Designing an antibody Fv against UPF0102 protein FTW19_04170

Target, UPF0102 protein FTW19_04170 from Acidobacteriota: MPGLQQHTLLWLEQLASMLGRRPSQPKHLRVGERGEDAAFWHLRRHGYTVVARRWRWAGVPGGDVDIIAWHGPTLCFIEVKTRSKRDLVPAEFAVDDPKQRMLRRLASAYVRHFPDKVRDSIVIRFDVVSVYLNETACELMEGAF

Starting Fv, with heavy (H:) and light (L:) chains each numbered sequentially: VH: EVQLVESGGGLIQPGGSLRLSCAASGLTFDKYYLSWVRQAPGKGLEWVSVILDDGSIHYADSVKGRFTISRDNSKNTLYLQMNSLRAEDTAVYYCARWTYGSSSWGQGTLVTVSS VL: DIQMTQSPSSLSASVGDRVTITCQASQDILGFLNWYQQKPGKAPKLLIYDADALHTGVPSRFSGSGSGTDFTFTISSLQPEDIATYYCQQFADIPYTFGQGTRLEIK

All structures and binding changes described here are computed predictions, not measurements.

1. The predicted outcome of L:D50W with L:F91L is a loss of binding. In the starting design, our first baseline, L:D50 in CDR-L2 forms salt bridges with target R101 and R105, while L:F91 in CDR-L3 rests against target G59. Tryptophan removes the negative charge and leucine removes an aromatic ring. Either could matter, but the variant has no reliable modelled pose to inspect. Neither mutation is kept.

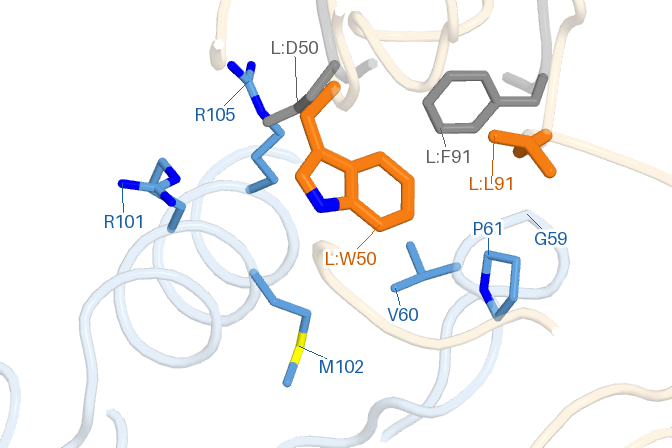
L:D50W and L:F91L near target G59, R101 and R105, with old side chains gray, new ones orange and target residues blue. Here and below, any dashes link polar atoms that lie close in one sampled model; the text follows the consensus of the predictions, so the two can differ.

2. Together, H:Y100F, L:G31E and L:Y96W are predicted to benefit binding. In CDR-H3, H:F100 keeps the tyrosine's packing with target V60 and M102 and adds R101 and R105, though the backbone hydrogen bond to P61 goes. In CDR-L1, L:E31 forms a salt bridge with target R105, which glycine hardly reached. In CDR-L3, L:W96 trades a hydrogen bond to the backbone of target A58 for packing on that residue. The new charge pair and the broader packing are both plausible contributors. All three mutations enter the baseline.

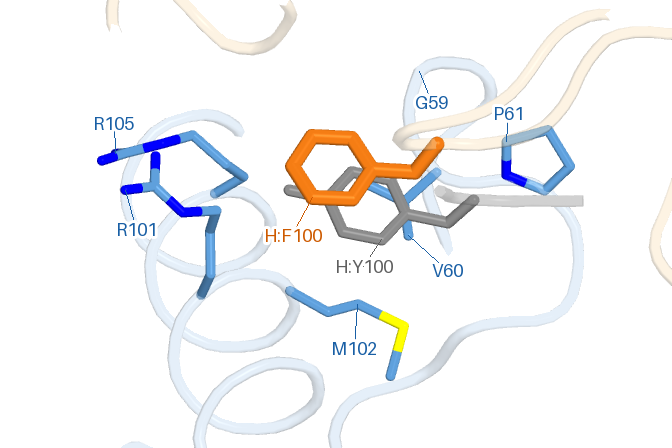
H:Y100F among target V60, P61, R101, M102 and R105.

3. The set H:Y33K, L:Y49R and L:F91Y is predicted to fall far below the baseline. Before mutation, H:Y33 in CDR-H1 hydrogen-bonds to the backbone of target A58 and packs against A58 and P61. Framework residue L:Y49 lies against target R101, and L:F91 against target W57 and G59. The variant cannot be placed with confidence. Two new positive charges probably suit this arginine-rich surface poorly, although the added hydroxyl on L:Y91 may also interfere. The baseline stands.

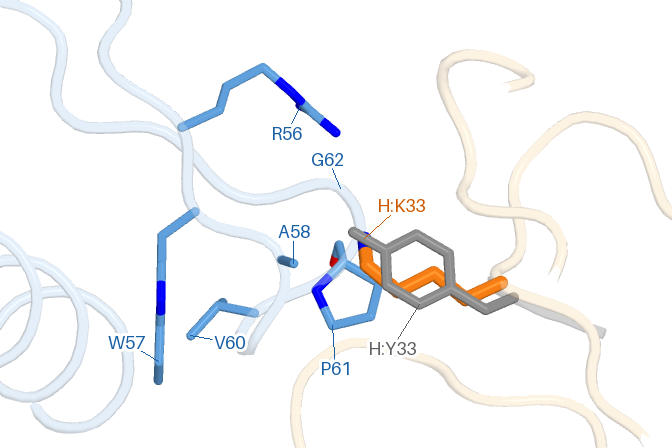
H:Y33K laid onto the earlier design's pose, near target R56, A58 and P61.

4. The model estimates that H:Y33R, L:E31Q and L:F32I greatly diminish binding, and it finds no convincing pose. Arginine replaces the ring beside target A58 and P61, and neutral glutamine cannot keep the salt bridge to target R105. Isoleucine replaces a CDR-L1 ring that touches target W57, R105, S108 and A109. With three sets of contacts disturbed at once, the blame cannot be divided. The variant is dropped.

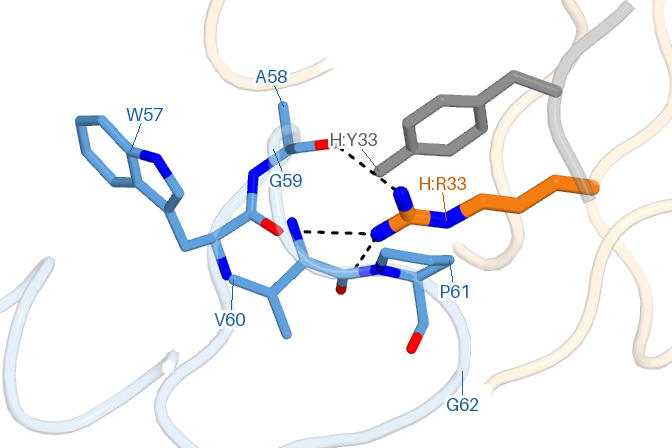
H:Y33R beside the target loop from W57 to G62.

5. For H:K31D with H:Y33F, both in CDR-H1, the computed outcome is a loss of binding. H:K31 packs against target G62, whereas the shorter aspartate only grazes P61 and G62. H:F33 still meets target P61, but it lacks the hydroxyl that bonds to A58 and loses the packing there too. H:W98 also loses contact with target G59. This suggests that the hydroxyl is useful, though the pair does not isolate it. The baseline is unchanged.

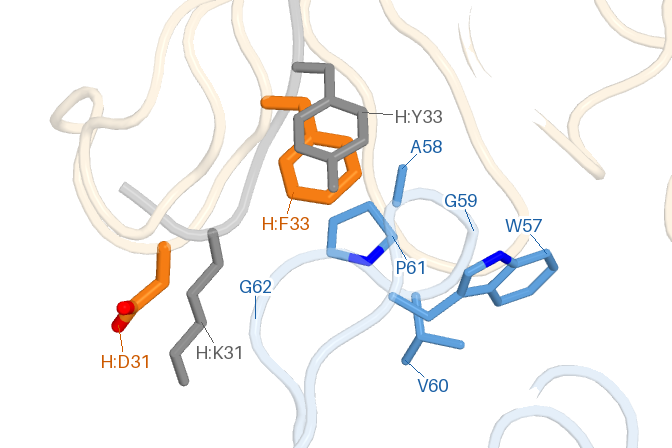
H:Y33F and H:K31D near target A58, P61 and G62.

6. L:D50W alone is expected to be severely detrimental to binding. The aspartate both packs against and forms salt bridges with target R101 and R105, neighbours on one face of a helix. With tryptophan, no dependable pose emerges. A small acid appears well suited to this arginine pair, although lost charge and added bulk cannot be told apart here. L:D50 stays.

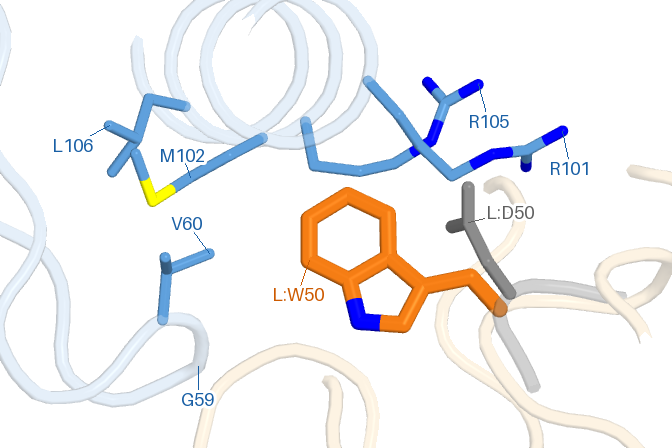
L:D50W laid onto the earlier design's pose, near target R101, M102 and R105.

7. L:D52E, in CDR-L2, underperforms the baseline by a wide margin in predicted binding. The aspartate forms a salt bridge with target R101. Glutamate keeps the charge and adds just one methylene, yet the model can no longer settle on a complex. Side-chain reach may matter, but the contacts do not explain so large a loss. L:D52 is retained.

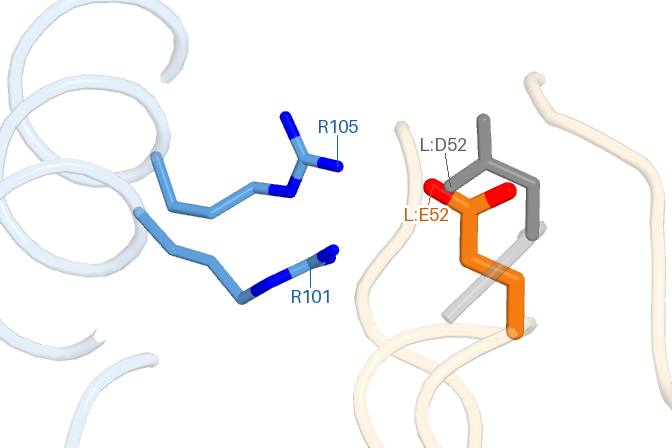
L:D52E with target R101 and R105.

8. The model estimates that L:A92D, in CDR-L3, boosts binding. Alanine scarcely reaches target W57 and R112. Aspartate forms a salt bridge with R112 and hydrogen bonds with W57, one of them through backbone. Elsewhere, H:F100 gains a backbone bond to target P61, L:F32 exchanges target S108 for G59 and V60, and L:D28 loses a salt bridge to target R119. The gain probably comes from giving two nearby target side chains a polar partner. L:A92D joins the baseline.

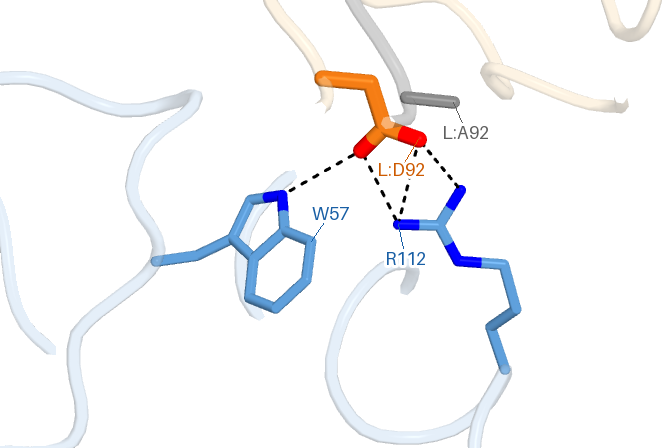
L:A92D with target W57 and R112.

9. The predicted outcome of H:F29S with H:W98L is an improvement in binding. Position H:29, in CDR-H1, has no steady target contact before or after. In CDR-H3, H:W98 packs against target P61, which leucine only brushes. Other contacts also disappear, including the backbone bond between L:D92 and target W57, so the contacts do not account for the gain. Both mutations are carried forward.

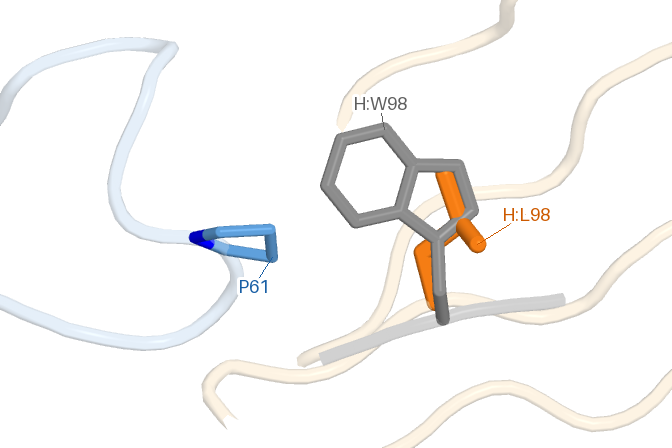
H:W98L beside target P61.

10. H:F100I is predicted to be strongly detrimental to binding. Phenylalanine spans two parts of the target, touching V60 and P61 in the loop and R101 and M102 in the helix. Isoleucine keeps the backbone bond to P61 and the contact with M102, but otherwise packs against G62 and G63. L:D50 also loses its packing with target R101. Since tyrosine also reaches both V60 and M102, a flat ring seems to fill this space better than a shorter, branched side chain. H:F100 stays.

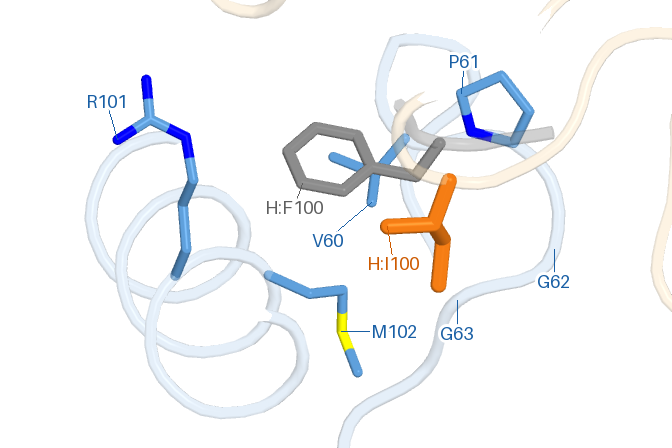
H:F100I among target V60, P61, G62, G63, R101 and M102.

11. The pair L:F32Y and L:D92E trails far behind the baseline in predicted binding. L:F32 is surrounded by target W57, G59, V60, R105 and A109, and L:D92 pairs with target R112. Both mutations look conservative, yet the variant has no trustworthy pose. The hydroxyl may crowd a snug site, or the longer acid may misplace its charge. Neither is kept.

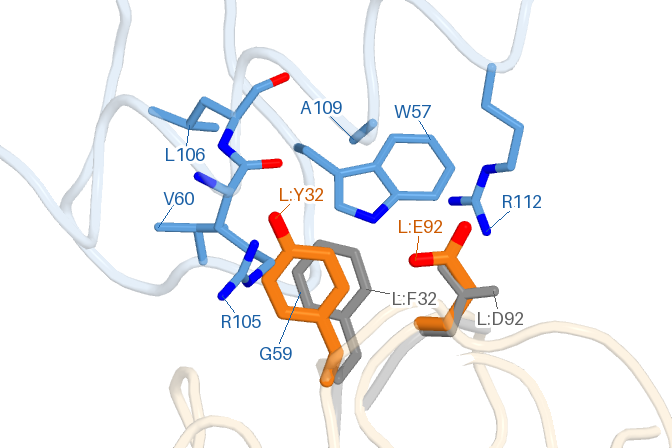
L:F32Y and L:D92E laid onto the earlier design's pose, near target W57, R105, A109 and R112.

12. The model estimates that H:D53G and H:D54L in CDR-H2, together with L:D52N, leave binding about the same. The pose, however, is different. The salt bridges from H:D53 to target R56 and from L:D52 to target R101 are gone. Instead, H:G53 skims the target's C-terminus, H:L54 makes a backbone hydrogen bond with target G143, and L:N52 bonds to target R112. A tie in another pose does not show that the acids are dispensable in the original one. The baseline stands.

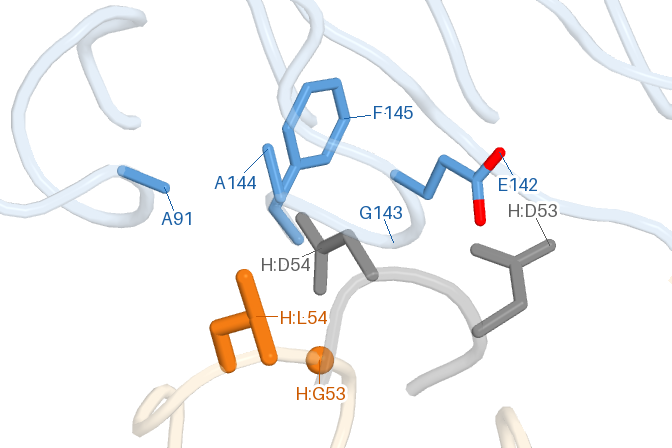
H:D53G and H:D54L near target G143, A144 and F145, with the old binder laid onto the new pose.

13. For L:I29D, in CDR-L1, the computed outcome is a large loss of binding, with no credible pose. Isoleucine makes only glancing contact with target R112, so direct contacts explain little. A hydrophobic residue here often anchors CDR-L1 in the antibody's core, and a charge might unsettle the loop that presents L:E31 and L:F32. L:I29 is retained.

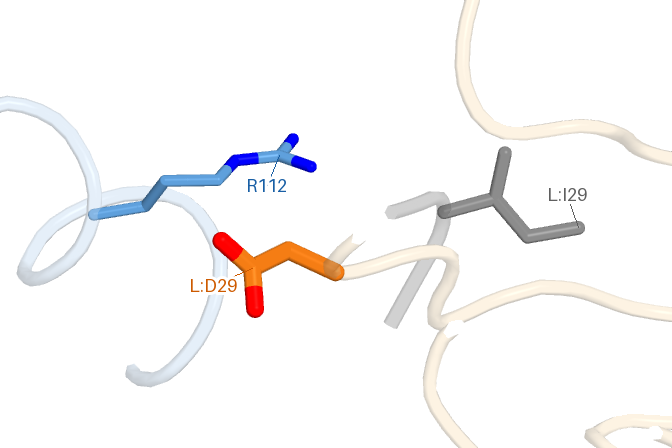
L:I29D laid onto the earlier design's pose, beside target R112.

14. Together, H:L52A, L:D93E and L:I94P are expected to benefit binding. In CDR-H2, alanine gives up only a marginal contact with target A58. In CDR-L3, two positions that had no steady contact now engage, L:E93 packing against target W57 and L:P94 against target A58. H:D54 also gains a salt bridge to target R56, and L:D92 recovers its backbone bond with target W57. Glutamate's reach, proline's rigidity and the room left by alanine may each help. All three enter the baseline.

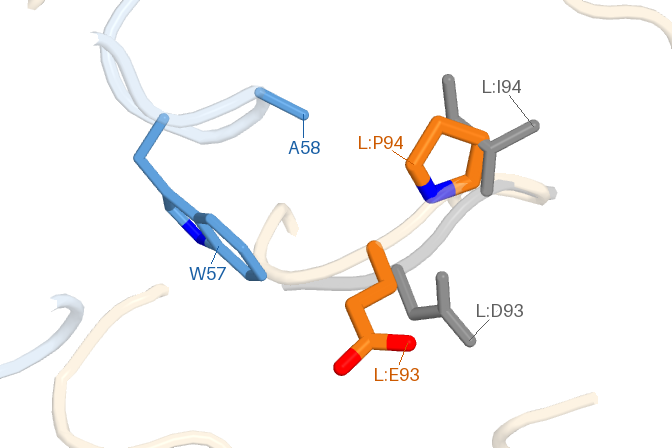
L:D93E and L:I94P with target W57 and A58.

15. L:F32R is predicted to underperform the baseline by a large margin. Arginine still touches target W57 and hydrogen-bonds to the backbone of G59, but it loses the ring's packing with V60, R105 and A109. Target W57 also loses a hydrogen bond with L:D92 and its contact with L:E93. One new hydrogen bond apparently cannot repay these losses, particularly with a positive charge placed near target R105. L:F32 stays.

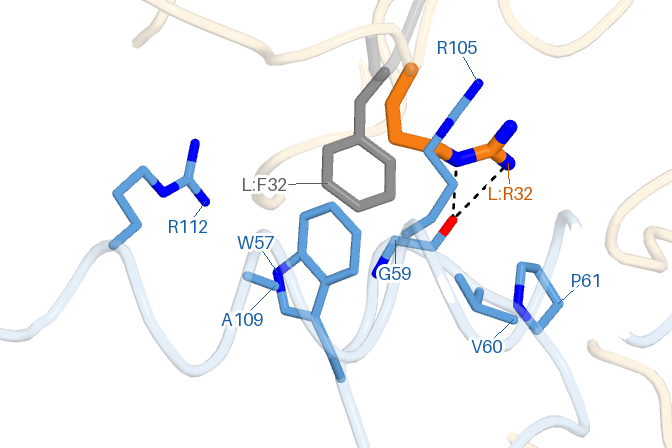
L:F32R among target W57, G59, V60, R105 and A109.

The best design is variant 14, predicted to bind far better than the start and modelled with a confident interface. It carries H:F29S, H:L52A, H:W98L, H:Y100F, L:G31E, L:A92D, L:D93E, L:I94P and L:Y96W.

Final sequence: VH: EVQLVESGGGLIQPGGSLRLSCAASGLTSDKYYLSWVRQAPGKGLEWVSVIADDGSIHYADSVKGRFTISRDNSKNTLYLQMNSLRAEDTAVYYCARLTFGSSSWGQGTLVTVSS VL: DIQMTQSPSSLSASVGDRVTITCQASQDILEFLNWYQQKPGKAPKLLIYDADALHTGVPSRFSGSGSGTDFTFTISSLQPEDIATYYCQQFDEPPWTFGQGTRLEIK

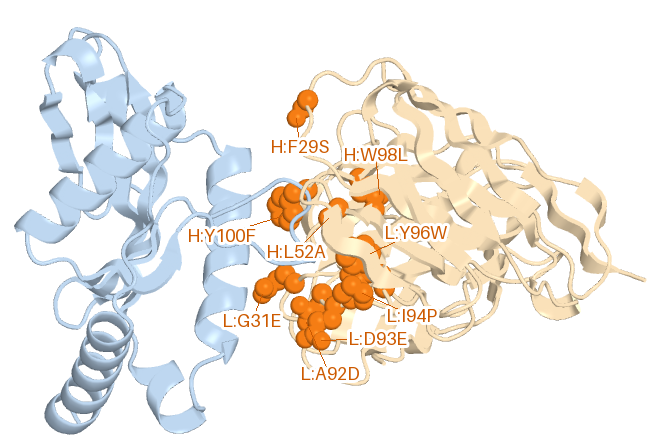
The whole final complex, with the target pale blue, the binder pale orange and side chains that differ from the start as orange spheres.

Against this target, the predictions favor acids that face its arginines: L:D50 and L:D52 at R101, L:D50 and L:E31 at R105, L:D92 at R112, and H:D53 and H:D54 at R56. They also favor phenylalanine at L:32 and H:100, where each ring spans the target's loop and helix. H:Y33, L:E93, L:P94 and L:W96 cover the patch at target W57 and A58, although the evidence for these comes only from combined mutations.

The predictions disfavor replacing interface rings with positive or branched side chains, putting a bulky neutral residue at L:50, and placing an acid at L:29. Even conservative mutations call for care: at L:52, the same charge on a slightly longer side chain brings a large predicted loss.